# Fitting a helical minibinder to a GAF domain-containing protein

A tyrosine near the end of a helix is the landmark of this site on the target, a GAF domain-containing protein. A run of lysines follows it, and before it lies a strip of nonpolar side chains edged by a serine and an aspartate. The 63-residue minibinder lays two helices against this surface.

Target sequence: MSIPTDIASLKIMAHVYKKKDVYSIFAKTVESLVDTVPYIDWVGIYMYENLDHKLVAASCFENDLRWECNGELKFPVKNANSTEIGVMVVRTKEAIAFDVTDVATLETIASAIGHEYSLN

Starting binder: HLSRRERILRILNFAISLAKADYAEFDEYIYNASPSLREEIEEYKRGFQRYIEKFFRRIRKHL

Here is the predicted structure of the unmutated complex.
Amino acid sequence: MSIPTDIASLKIMAHVYKKKDVYSIFAKTVESLVDTVPYIDWVGIYMYENLDHKLVAASCFENDLRWECNGELKFPVKNANSTEIGVMVVRTKEAIAFDVTDVATLETIASAIGHEYSLN
Amino acid sequence: HLSRRERILRILNFAISLAKADYAEFDEYIYNASPSLREEIEEYKRGFQRYIEKFFRRIRKHL
Repeated sequence: MSIPTDIASLKIMAHVYKKKDVYSIFAKTVESLVDTVPYIDWVGIYMYENLDHKLVAASCFENDLRWECNGELKFPVKNANSTEIGVMVVRTKEAIAFDVTDVATLETIASAIGHEYSLN
Repeated sequence: HLSRRERILRILNFAISLAKADYAEFDEYIYNASPSLREEIEEYKRGFQRYIEKFFRRIRKHL
């Protein structure tokens, strides 16, 4: 049961349904996940720009835990047309942290924030 | 010391408090919106209400 991830999703989805600025939604997303879910240690949102990935939001820009984490999940950020426009990366220092309910909720979050990014 | 059921009930109470705060903010938006925007903001609130119902349905399965 992934109750902490569900609580984080409630905070994020409130921002989404209130139609906050999209970059405010990205910031709320990375902040809420790390602050609410004890086994999430870093979250970053990358948007594809030309041939590169631009980090547009992160729970910590200075240290992304790339070489220090024990687990990493990547969730496609897709727009309203199901085009992958970015990726949400979630990192943990725990060896076994996420269950299928966590994954489903994180996928929902990534889809919702991608939809808000490209409403046109 | 807390049982699984007690932990779930505490989480439900916390989630209810979050939802009440969010509904109050929606109501403030609706109150302050121009007449031409009120129906749109009401629809956003209904979308959030549907998400909240789905959220509580998930959590109640564990009681």

All structures and binding effects here are computed predictions, not measurements. Each candidate is made from, and compared with, the best design so far, called the template.

## D22Y

Binder D22, on the first helix, lies against target K18 and forms a salt bridge with it. Tyrosine leaves the ranking about level, so D22 stays. The ring reaches target K11 and A14 instead, while binder E25 loses its salt bridge to target K20. New packing may roughly repay the lost charge pairing.

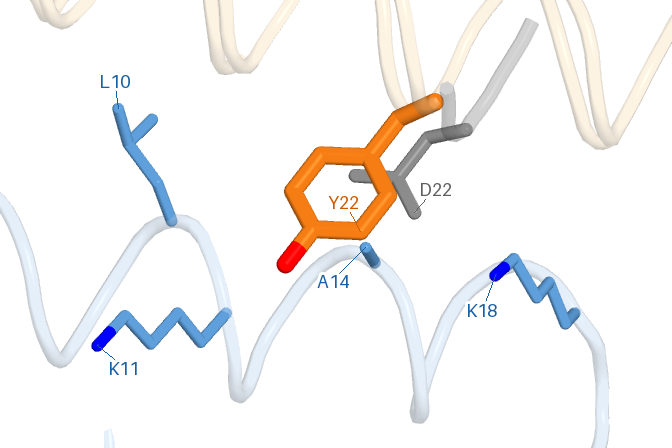
D22Y near target L10, K11, A14 and K18, with the old side chain gray, the new one orange and target residues blue. Dashes in these pictures mark polar contacts in a single prediction; some don't hold up in repeat predictions, and the text doesn't count them.

## A15G

The methyl group of binder A15 only grazes target I7 and L10. Removing it gives a predicted loss, and the candidate cannot be placed reliably on the target. With so little direct contact at stake, the likelier cause is that glycine's flexibility weakens the first helix.

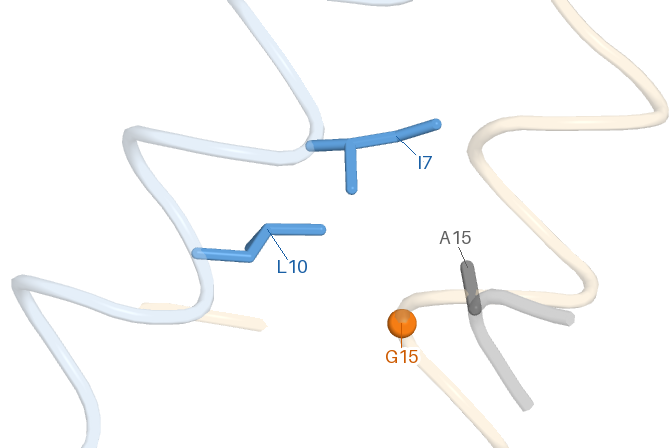
A15G beside target I7 and L10.

## D22E

This mutation lengthens the binder's acidic partner for target K18 by a methylene. Predicted binding is essentially unchanged, and the template keeps aspartate. E22 preserves the salt bridge and also touches target A14, suggesting that the flexible lysine can accommodate either length.

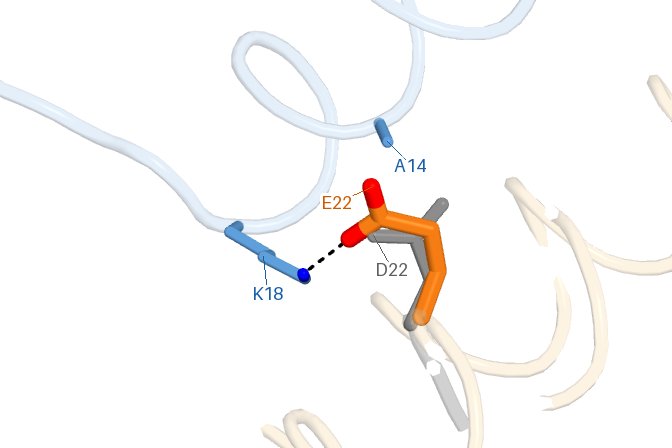
D22E with target A14 and K18.

## G47R

Binder G47, on the second helix, makes only faint contact with target Y17. The arginine candidate ranks lower and has no dependable bound structure. A long side chain with a broad guanidinium tip may be hard to fit beside the target ring in this template.

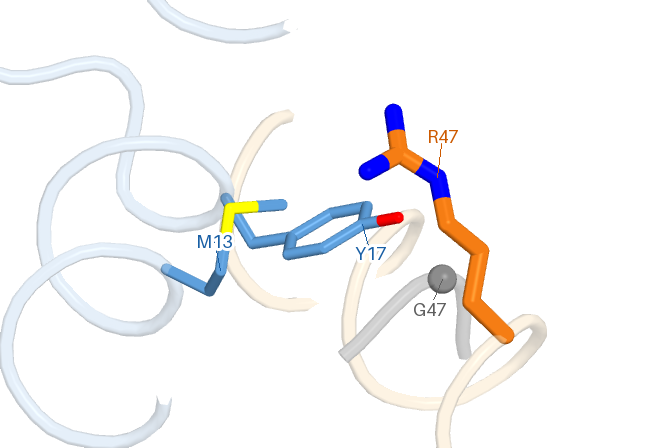
G47R laid onto the template's pose, near target M13 and Y17.

## G47L

Leucine now replaces the same glycine at the edge of target Y17. The predicted loss is large, and G47 remains. No trustworthy pose shows why, but leucine branches close to the backbone and may have more trouble bending clear of its neighbors than a long, flexible chain does.

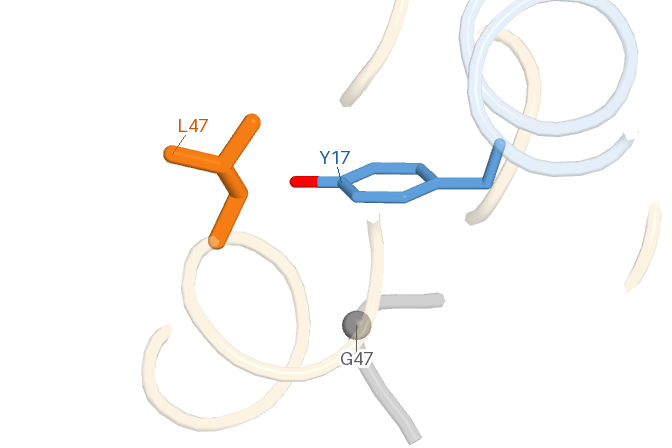
G47L superimposed on the template's pose, beside target Y17.

## F26I

Binder F26 rests its ring against target Y17 and K18 from the first helix. With isoleucine there, the binder is predicted to bind more weakly, and its placement becomes uncertain. Both residues are hydrophobic, so the ring's reach and flat face probably matter here.

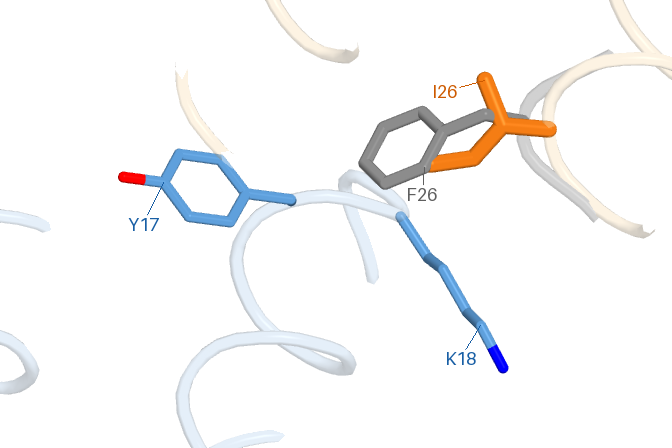
F26I next to target Y17 and K18.

## F55I

On the second helix, binder F55 covers target D6, I7 and L10. Isoleucine brings a large predicted gain, and this candidate becomes the template. I55 still meets D6 and L10, and binder R58 gains a hydrogen bond to target T105. The smaller side chain plausibly lets the helix settle into a better position, which would outweigh giving up contact with I7.

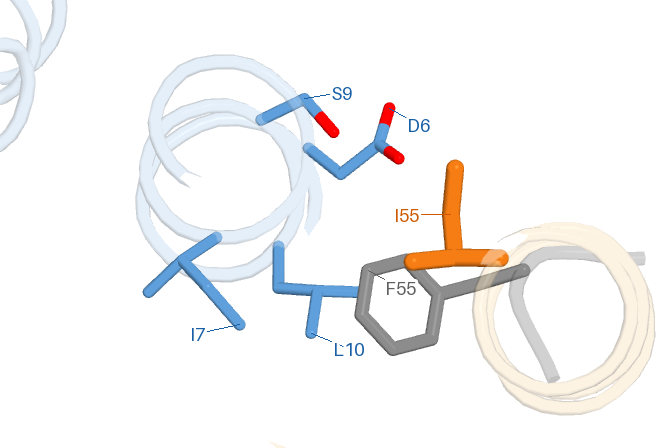
F55I among target D6, I7, S9 and L10.

## Y51I/R58K/I59F

Binder Y51 hydrogen-bonds to target S9 and lies against S9, L10 and M13. Binder R58 pairs with target D6, touches T101 and hydrogen-bonds to T105, while binder I59 skims target I3, D6 and I7. Together these mutations are predicted to destabilize the complex severely, and none is kept.

There is no reliable structure to inspect. Isoleucine lacks tyrosine's hydroxyl, lysine is a less versatile hydrogen-bond donor than arginine, and phenylalanine adds bulk, so any of them could contribute.

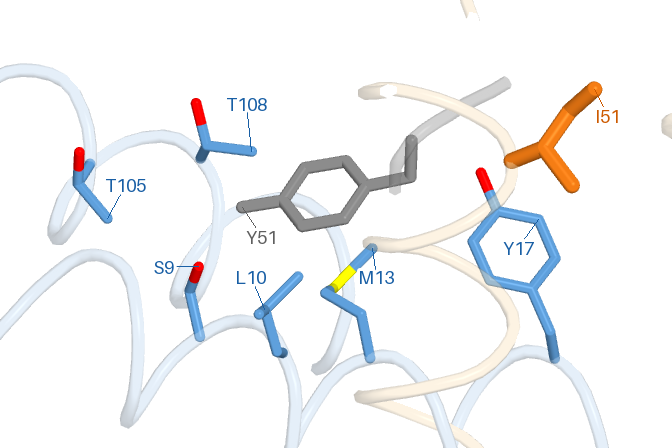
Y51I laid onto the template's pose, with target S9, L10, M13, Y17, T105 and T108.

## Y44N

Binder Y44 leans on K19 in a target loop. Asparagine ranks about the same, so the template is unchanged. N44 still reaches K19, and binder D22 picks up contact with target A14. An aromatic ring appears unnecessary at this position.

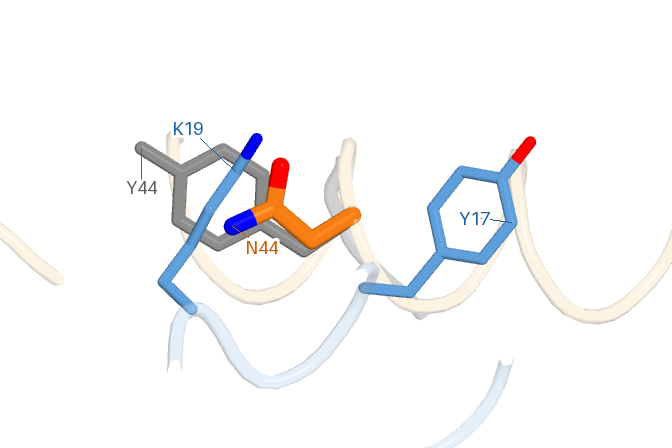
Y44N near target Y17 and K19.

## Y29M

Binder Y29, on the first helix, touches target K18 and hydrogen-bonds to K20. Methionine is predicted to stabilize the complex and is carried forward. M29 keeps the K18 contact without the hydrogen bond, so the contacts alone do not explain the gain. A flexible nonpolar chain may suit the lysine's hydrocarbon stem, and an exposed hydrogen bond is often worth little because water competes for it.

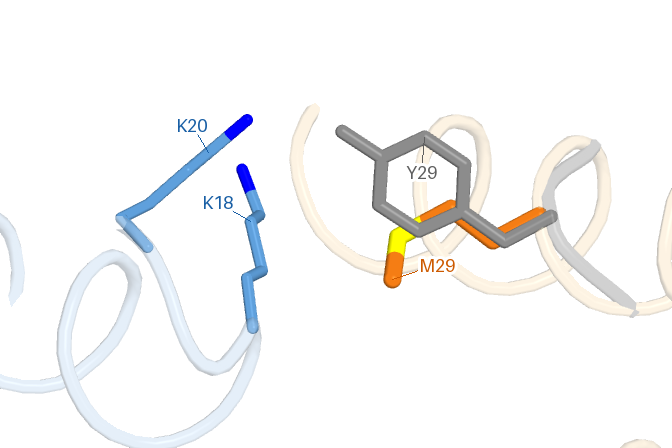
Y29M with target K18 and K20.

## P35G

Binder P35, early in the second helix, has no lasting contact with the target. Glycine makes no appreciable difference to the ranking and is not adopted. It does not engage the target either, consistent with a position outside the interface.

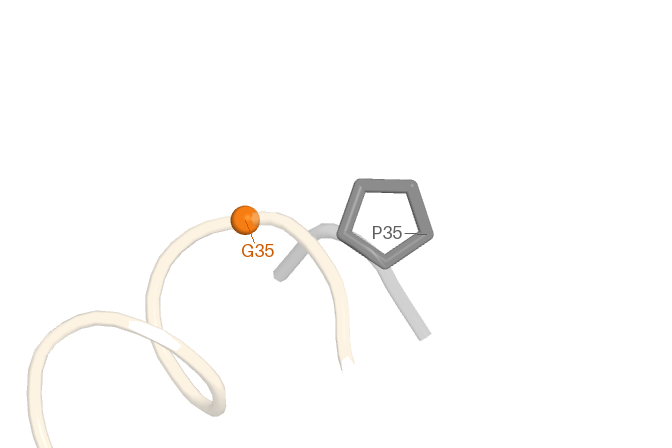
P35G, with no target residue close enough to be drawn.

## I11S/Y44N/I52A

Binder I11 sits against target I3 and I7, binder Y44 against target K19, and binder I52 against target L10. The candidate with all three made smaller is predicted to bind more tightly and becomes the template.

S11 and A52 barely reach their old partners, while N44 hydrogen-bonds to the backbone of target Y17. Binder I8 now contacts target I3, and binder F48 contacts target L10. Trimming bulk may let these neighbors move in. Y44N alone was neutral on an earlier template, and no single mutation can take the credit.

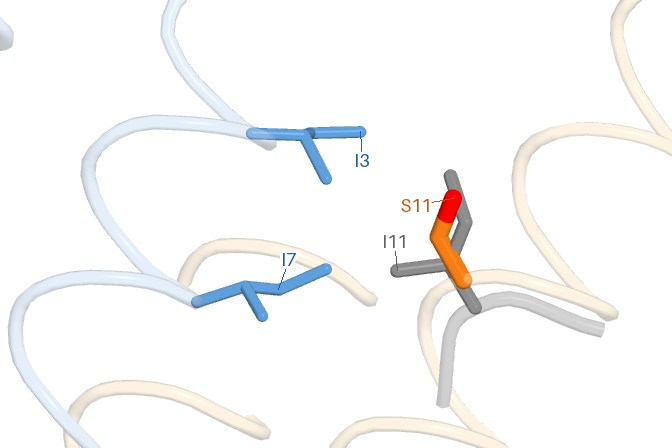
I11S beside target I3 and I7.

## N44L/Y51L/I55H

In the template, N44 bonds to the backbone of target Y17, Y51 engages target S9, L10 and M13, and I55 meets target D6 and L10. This combination ranks far lower and yields no credible pose. Leucine side chains cannot supply the hydrogen bonds at 44 and 51, and histidine puts a polar ring beside target L10. Any of these could be costly, but their effects cannot be separated.

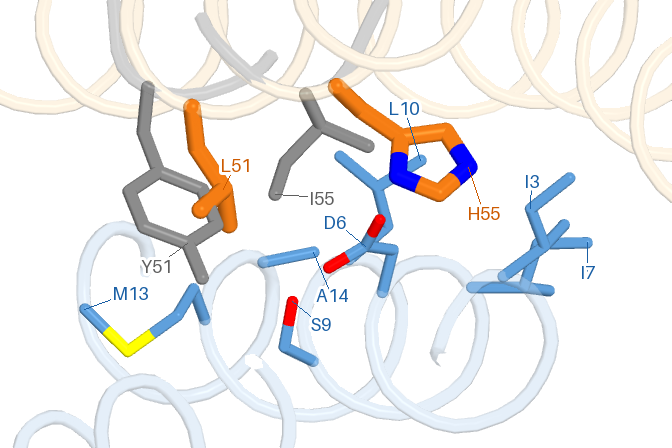
Y51L and I55H overlaid on the template's pose, near target residues including D6, S9, L10 and M13.

## A15F

Here a large ring replaces binder A15, which lightly brushes target I7 and L10. There is neither a clear predicted gain nor a loss, so alanine stays. F15 packs against L10, but binder Y51 loses its own contact with that leucine. The binder seems to have traded one contact for another.

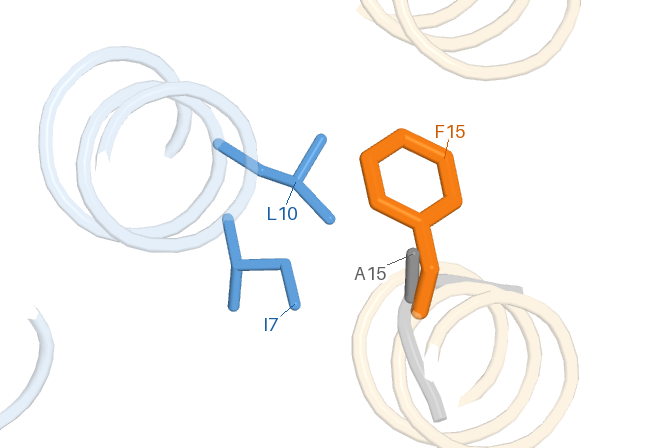
A15F near target I7 and L10.

## G47K

Binder G47 is still only just within reach of target Y17. Lysine proves roughly neutral in the ranking and is not retained. Both K47 and binder N44 lie against Y17, so glycine is not strictly required. A slender, unbranched chain may fit where arginine and leucine did not, although the template has also changed since those candidates, including at nearby position 44.

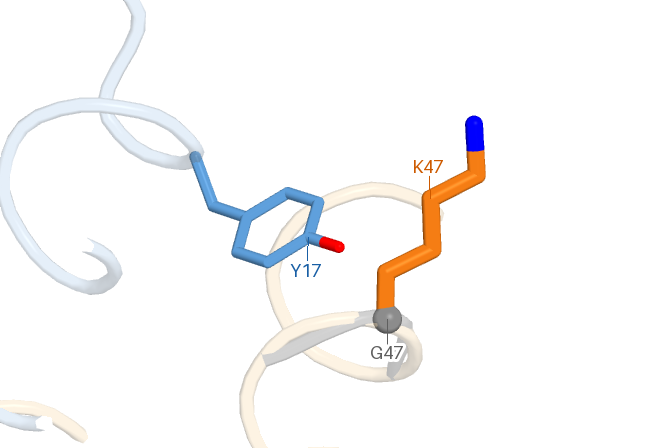
G47K alongside target Y17.

## F56I

Binder F56 has only a glancing contact with target L10. Predicted binding holds steady with isoleucine, and the template stays as it is. I56 makes no persistent target contact, and binder F48 loses touch with L10. The swap that mattered so much at 55 probably does little here because 56 is peripheral.

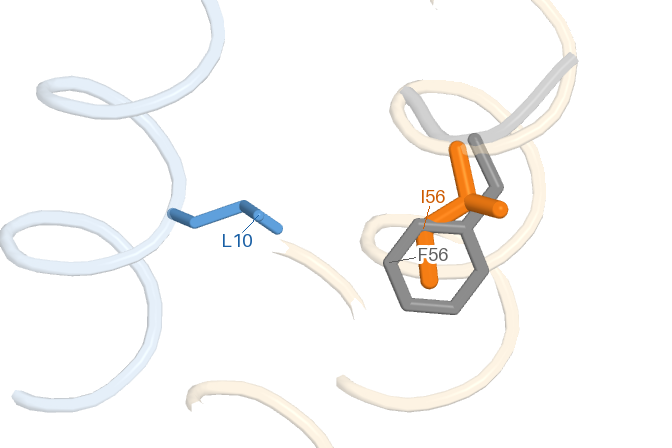
F56I with target L10.

## M29Q/Y51N/I59H

Binder M29 rests on target K18 and binder I59 on target I3, while binder Y51 bonds to target S9 and covers L10 and M13. Making all three more polar produces a large predicted loss.

Q29 hardly reaches K18, N51 touches target M13 and Y17 without the S9 bond, and H59 meets target I3 and D6. Binder I8 and H62 both lose target I3, and binder R58 loses its bond to target T105. Poorer nonpolar packing may loosen the whole interface. Every candidate that replaces Y51 ranks far lower, which points to that tyrosine, though it is never changed alone.

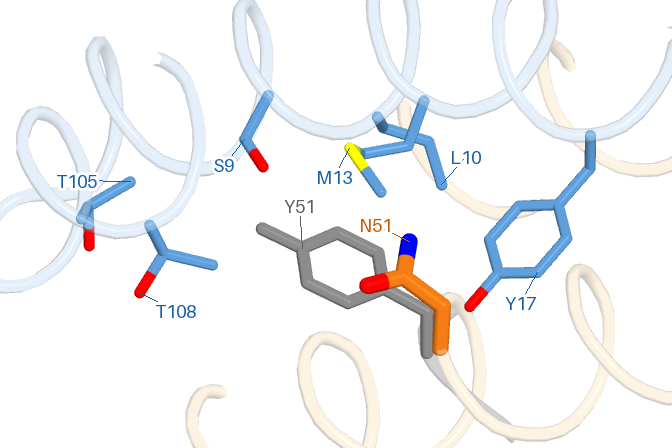
Y51N among target S9, L10, M13, Y17, T105 and T108.

## K20Q

The binder's own K20, on the first helix, makes no sustained contact with the target. Glutamine leaves the ranking about where it was and is not taken up. Q20 also stays clear of the target, so this charge seems unimportant to the interface.

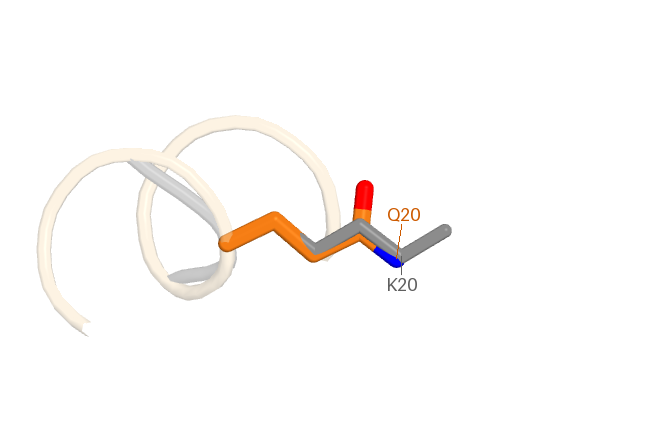
Binder K20Q, with no target residue near enough to show.

## The design with I11S/Y29M/Y44N/I52A/F55I

The best design overall carries these five mutations. It ranks far higher than the starting binder, and its interface is predicted with confidence.

Final binder: HLSRRERILRSLNFAISLAKADYAEFDEMIYNASPSLREEIEENKRGFQRYAEKIFRRIRKHL

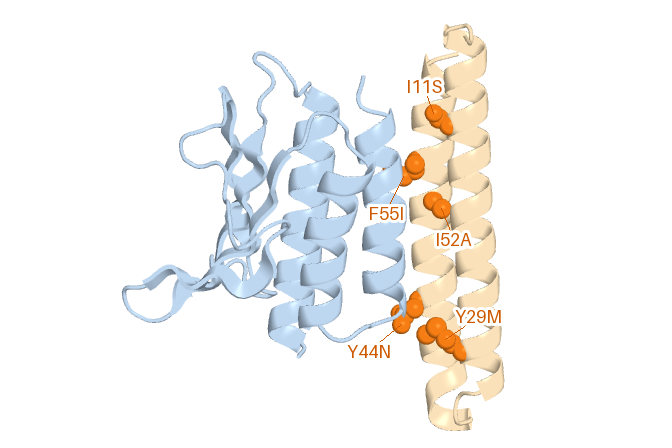
The whole final complex, with the target pale blue, the binder pale orange and side chains that differ from the start as orange spheres.

## What this target wants from a binder

Along the target's nonpolar strip, the predictions favor well-fitted hydrophobic side chains over sheer bulk. Binder F48 spans target L10, M13, A14 and Y17, and binder Y51 combines ring packing with a hydrogen bond to target S9. Isoleucine in place of phenylalanine at binder position 55 is the clearest single predicted gain. Binder I8, F14, I59 and H62 cover target I3 and I7, and small residues at 11 and 52 are favored as a set with N44.

Around target Y17 and the lysines, the favored binder has an aromatic ring at 26 and methionine at 29. Its D22 and E25 supply salt bridges, although 22 also accepts glutamate or tyrosine. At the other end, binder R58 links target D6 and T105.

The predictions argue against glycine at binder position 15, isoleucine at 26, and arginine or especially leucine at 47. They also disfavor combinations that replace Y51 along with other interface residues. The mutations tried at binder positions 20, 35 and 56, at or beyond the rim of the interface, make little predicted difference.